A tryptophan flanked by aliphatic side chains marks this site on the SCP2 domain of UbiT, a ubiquinone biosynthesis accessory factor from Escherichia coli O6:H1.

Target: LDDGELEFLEGRWLSIHVRDIDLQWFTSVVNGKLVVSQNAQADVSFSADASDLLMIAARKQDPDTLFFQRRLVIEGDTELGLYVKNLMD

Starting 72-residue minibinder: NNLKYAAAGPRMLIAGYVVDRIREGGEDDMDEYLRVYKRVVSVVREVLDRKGRIEVDELIEVIERALDRILN

The binder's second and third helices cover that tryptophan, target W25, and a helical patch around target L54, while a short binder strand pairs with target V36. Below, target residues are always labelled as such; the rest are the binder's. However believable, all these structures and binding effects are computed rather than measured.

Status of L34R+D49H+G52M: predicted affinity falls far below the starting baseline. Originally, L34 rests on target L54, D49 hydrogen-bonds to target Q38, and the G52 backbone bonds to target S37 and Q38. The mutant cannot be placed reliably, so a charge against leucine and a disturbed loop are only suspects.

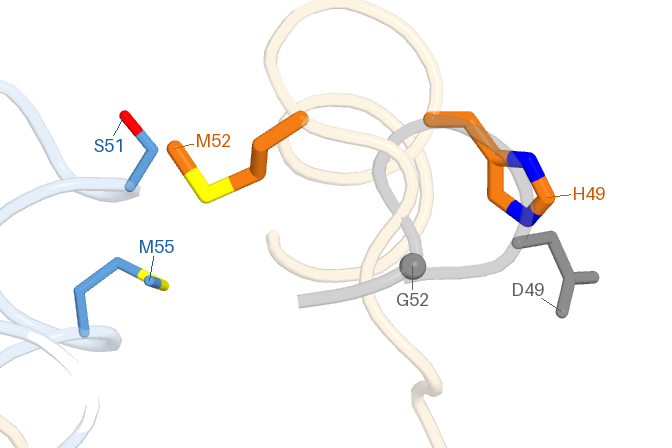
G52M and D49H near target S51 and M55, with the old binder overlaid on the new pose, old side chains gray, new ones orange and target residues blue. Dashes in these pictures mark polar contacts in a single prediction; the text follows the consensus of the predictions, so the two can differ.

Summary for R53I: a neutral change in the prediction, so it is not kept. Isoleucine covers target W13, V35 and S37 as arginine does, suggesting that this strand position can do without a charge.

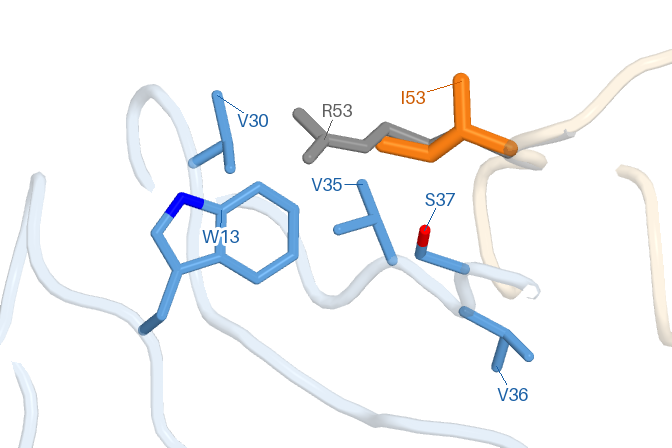
R53I beside target W13, V35 and S37.

Computed against the baseline, R23M+L48V+V56N is flat for binding and is set aside. M23 still touches target A58 but loses the hydrogen bond to its backbone. V48 stays on target W25, and N56 preserves the main-chain bond to target L34, which needs no particular side chain.

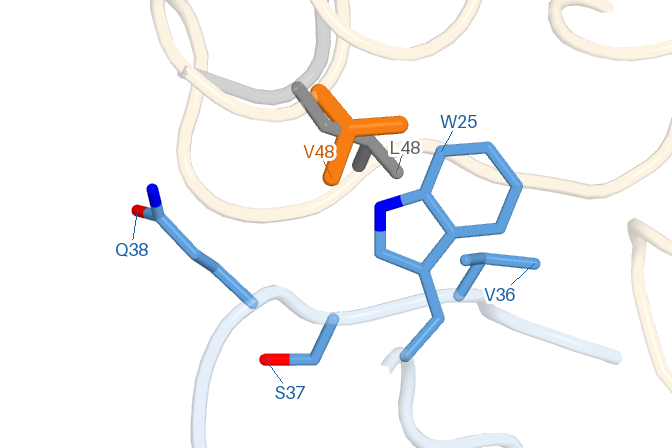
L48V with target W25, V36 and Q38.

The A8V+Y37V+L59F mutant's affinity is estimated to be lower than the baseline's. V8 adds target V84 and F59 adds target W25, but V37 in the third helix no longer reaches target A50. Either the missing tyrosine ring or crowding by the larger residues could be responsible.

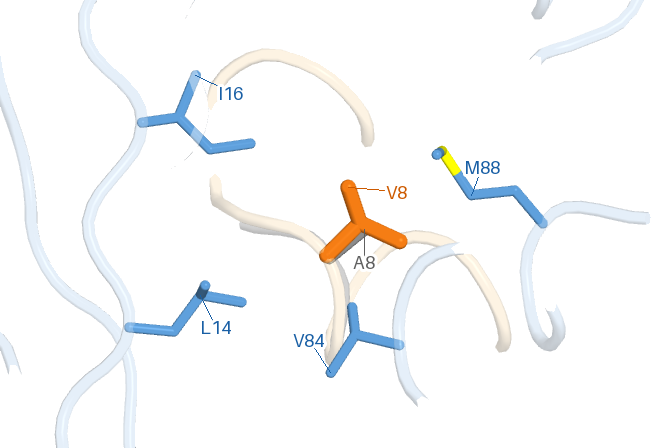
A8V near target V84 and M88.

Status of V41A: predicted affinity is retained, and the baseline stays. This third-helix valine only grazes target W25, so trimming it probably sacrifices little.

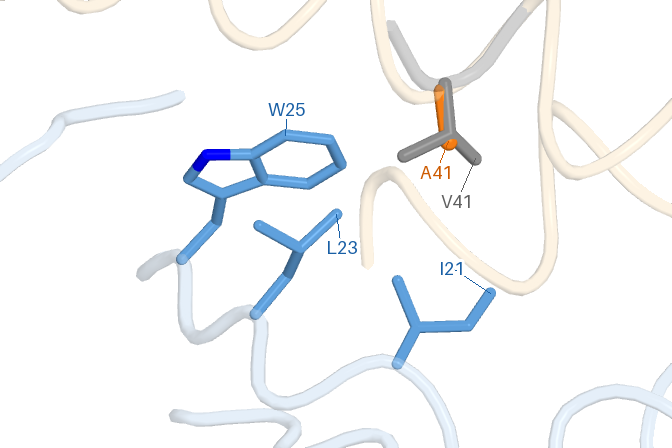
V41A with target I21, L23 and W25.

Summary for G9V+R11V+G52H: a large predicted improvement, and the new baseline. At the start of the second helix, V11 gives up arginine's hydrogen bonds to the backbone of target I16 and L23, and nestles among target I16, V18, W25 and L53. That greasy pocket plausibly prefers an uncharged occupant. In the loops, V9 reaches target I16 and M88, and H52 adds a hydrogen bond to target Q38. This mutant alone cannot apportion the credit.

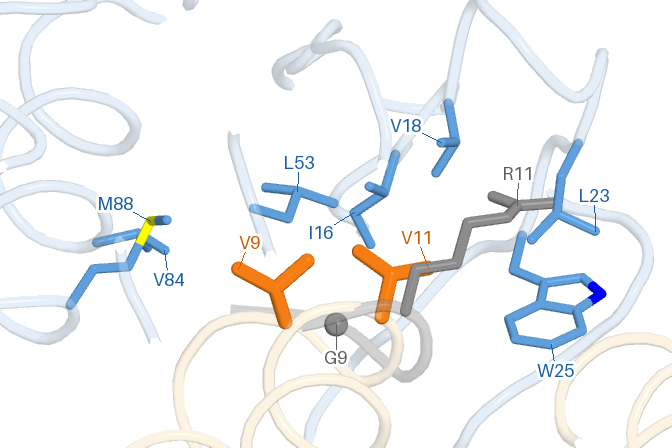
R11V and G9V among target I16, V18, W25, L53 and M88.

Computed against the baseline, R45W is negative for binding. The third-helix arginine merely brushes the target, whereas tryptophan lies against target L23, W25 and Q38. However, P10 loses target I16 and V36, and M12 loses target M88, so the bulky ring may unseat the second helix.

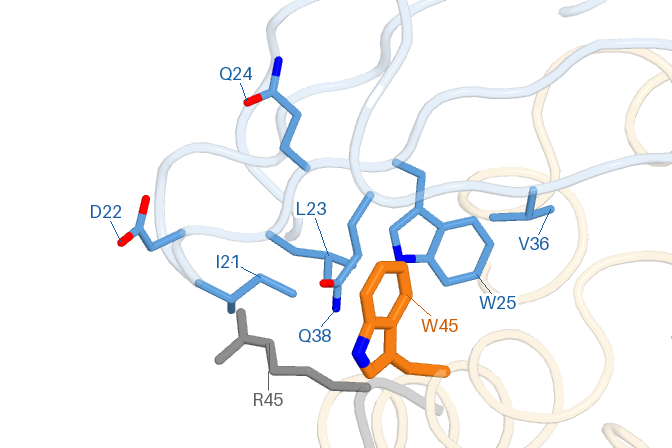
R45W beside target L23, W25 and Q38.

The V9G mutant's affinity is estimated to be higher than the baseline's, so this reversion is kept. Glycine surrenders valine's packing on target I16 and M88, but the first helix gains contacts: Y5 with target A57, A7 with target F8, and A8 with target M88. A compact turn probably lets that helix settle. The earlier gain thus appears to come from R11V, G52H or both.

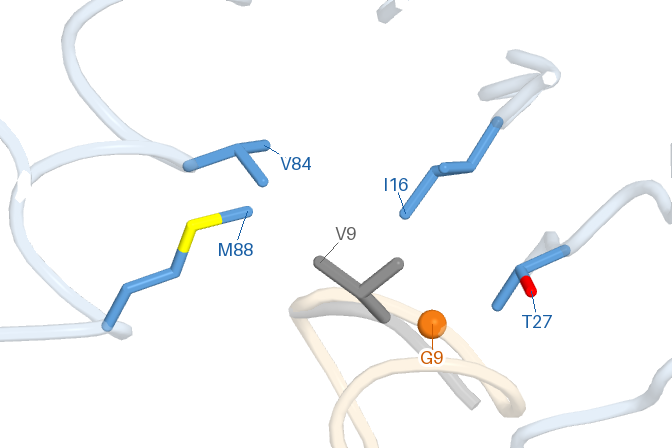
V9G near target I16, T27 and M88.

Status of V11P+M12A+H52G: predicted affinity holds level, and the baseline stands. Proline keeps most of valine's pocket contacts, A12 largely withdraws from the target's helices, and G52 retains the loop's backbone bonds. The contacts don't explain why losing methionine's packing is tolerated.

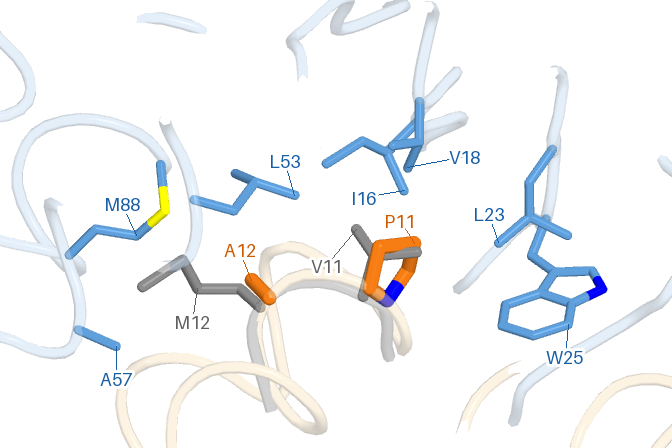
V11P and M12A with target I16, W25, L53 and M88.

Summary for R23N+R53W+E55D: a predicted setback. N23 loses target A58 and W53 loses target W13, while D55 maintains a salt bridge to target K33. The neighbouring H52 also loses its backbone bonds to target S37 and Q38, hinting that tryptophan distorts the loop, though no change is isolated.

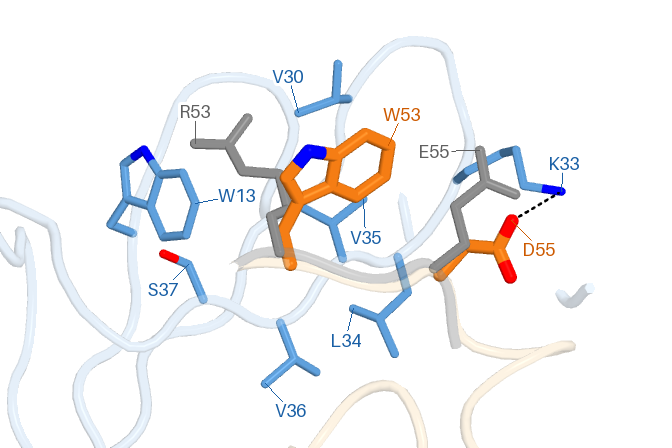
R53W and E55D beside target W13, K33, V35 and S37.

Computed against the baseline, V11P+M12Y+V44A is flat for binding and is not adopted. Tyrosine keeps methionine's partners and hydrogen-bonds to the backbone of target M88, while P11 and A44 both still touch target W25. Y5 loses target A57 and M88, which may cancel any benefit.

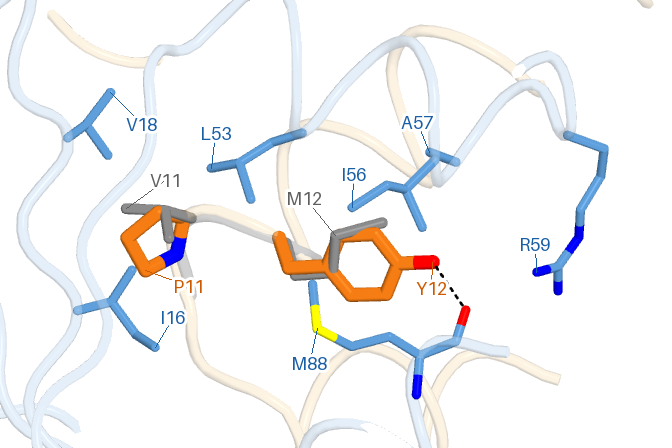
V11P and M12Y among target I16, V18, I56, A57 and M88.

The A7E+A8L+H52G mutant's affinity is estimated to be close to the baseline's, and it is not kept. In the first helix, L8 extends to target V84 and L87, but E7 sits near the like-charged target E5. G52 keeps only the backbone bond to target Q38. Gains and losses may balance.

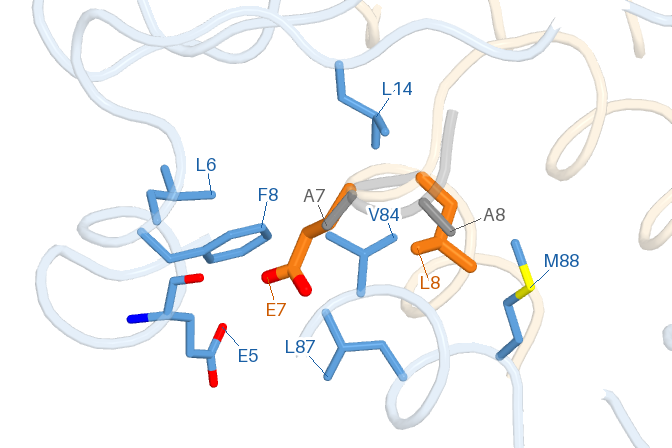
A7E and A8L near target E5, F8, V84, L87 and M88.

Status of R23Y+D28E+D49Q: predicted affinity is greatly diminished versus the baseline. The changes affect polar links at both ends of the interface: R23 to the backbone of target A58, D28 to target K60, and D49 to target Q38. Without a trustworthy pose, the cause remains open.

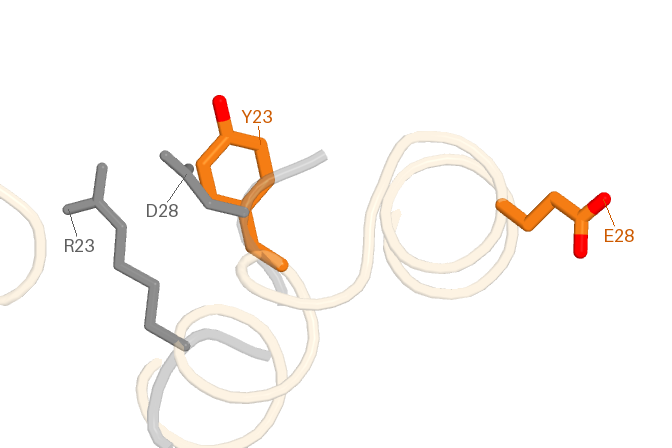
R23Y and D28E, with the old binder overlaid on the new pose.

Summary for V11Q+G25L+V41A: a predicted improvement, carried forward whole. Glutamine stays against target I16, V18 and W25 and restores a hydrogen bond to the backbone of target I16, without arginine's charge. L25 has no lasting target contact, and V41A alone is neutral in the starting design. That makes Q11 the likeliest contributor, although leucine might also steady the second helix.

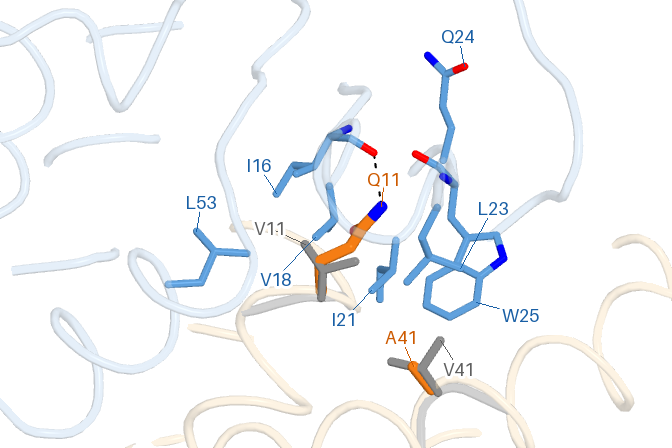
V11Q and V41A with target I16, V18, I21 and W25.

Computed against this baseline, Q11P+R53E+I70L is slightly negative for binding. Proline occupies the pocket but cannot donate glutamine's hydrogen bond, and E53 loses target W13. Either could explain the dip, since position 70 stays off the interface.

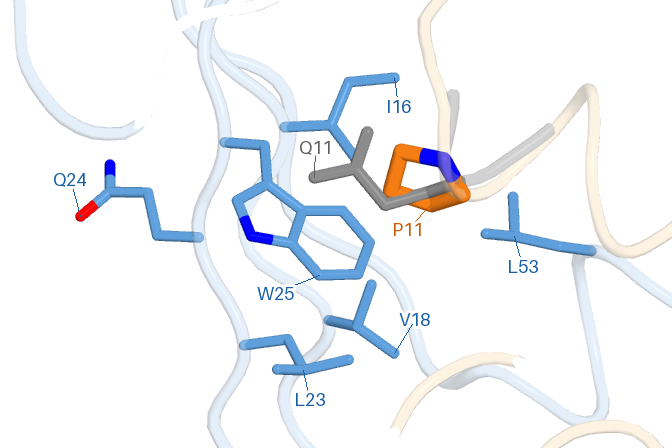
Q11P among target I16, V18 and W25.

The M12L mutant's affinity is estimated to be about that of the baseline, so methionine stays. Leucine loses target A57 but holds target L53, I56 and M88, apparently an adequate hydrophobic substitute.

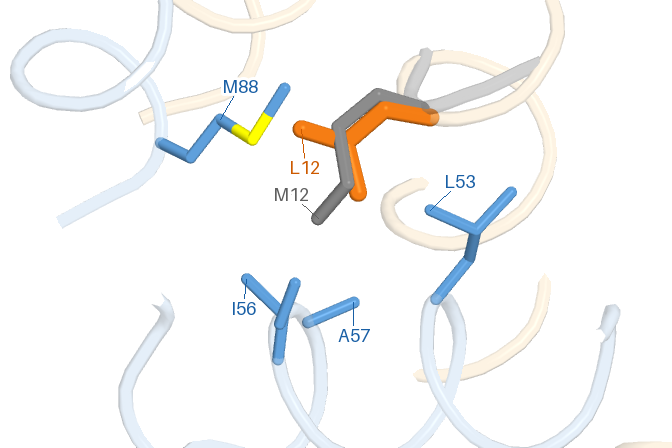
M12L beside target L53, I56, A57 and M88.

Status of M12V: predicted affinity is retained, with no update to the baseline. Of methionine's partners, the shorter valine keeps only target M88, suggesting that filling this space is not essential.

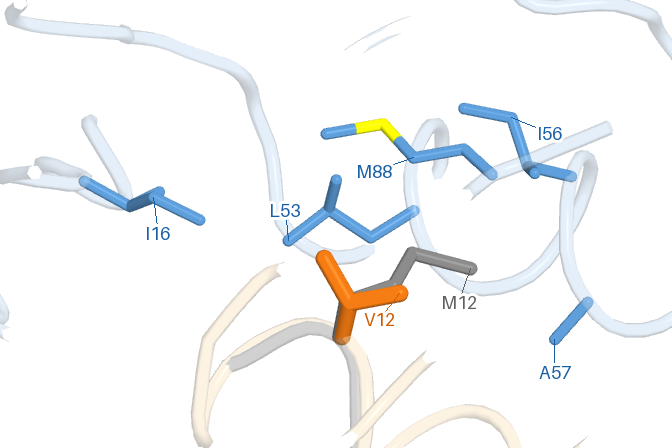
M12V near target L53, I56, A57 and M88.

The best design overall is R11Q+G25L+V41A+G52H, with a confidently modelled interface and far better predicted binding than the start.

Final sequence: NNLKYAAAGPQMLIAGYVVDRIRELGEDDMDEYLRVYKRVASVVREVLDRKHRIEVDELIEVIERALDRILN

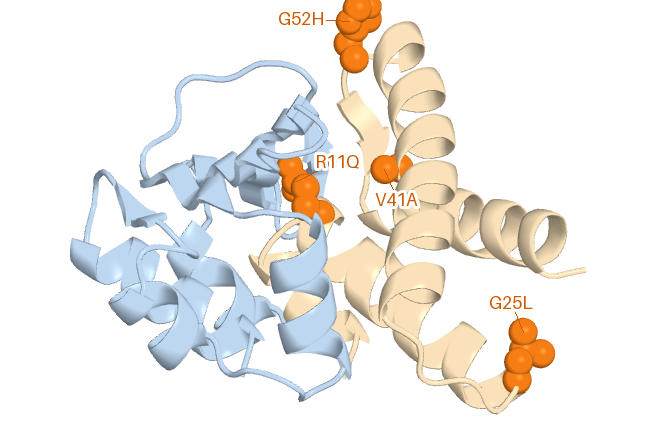
The final complex, with the target pale blue, the binder pale orange and side chains that differ from the start as orange spheres.

For this target, the predictions favor an uncharged residue at binder position 11, against target I16, V18 and W25, with glutamine offering both packing and a bond to the backbone. They prefer glycine to valine at position 9. Hydrophobic coverage persists in the best design, though it is mostly untested one residue at a time: P10, V44 and L48 lie on target W25, and A15, M30, Y33, L34 and Y37 on target L54. Position 12 accepts side chains of many sizes.

The favored designs also preserve backbone pairing from positions 52, 54 and 56 to target Q38, V36 and L34, with histidine or glycine at 52 and arginine or isoleucine at 53. D28 and D49 are sensible to keep, especially D49, which is altered, along with other residues, in both mutants with the steepest predicted losses. The predictions argue against tryptophan at 45 and, less certainly, against tryptophan at 53 or shrinking Y37.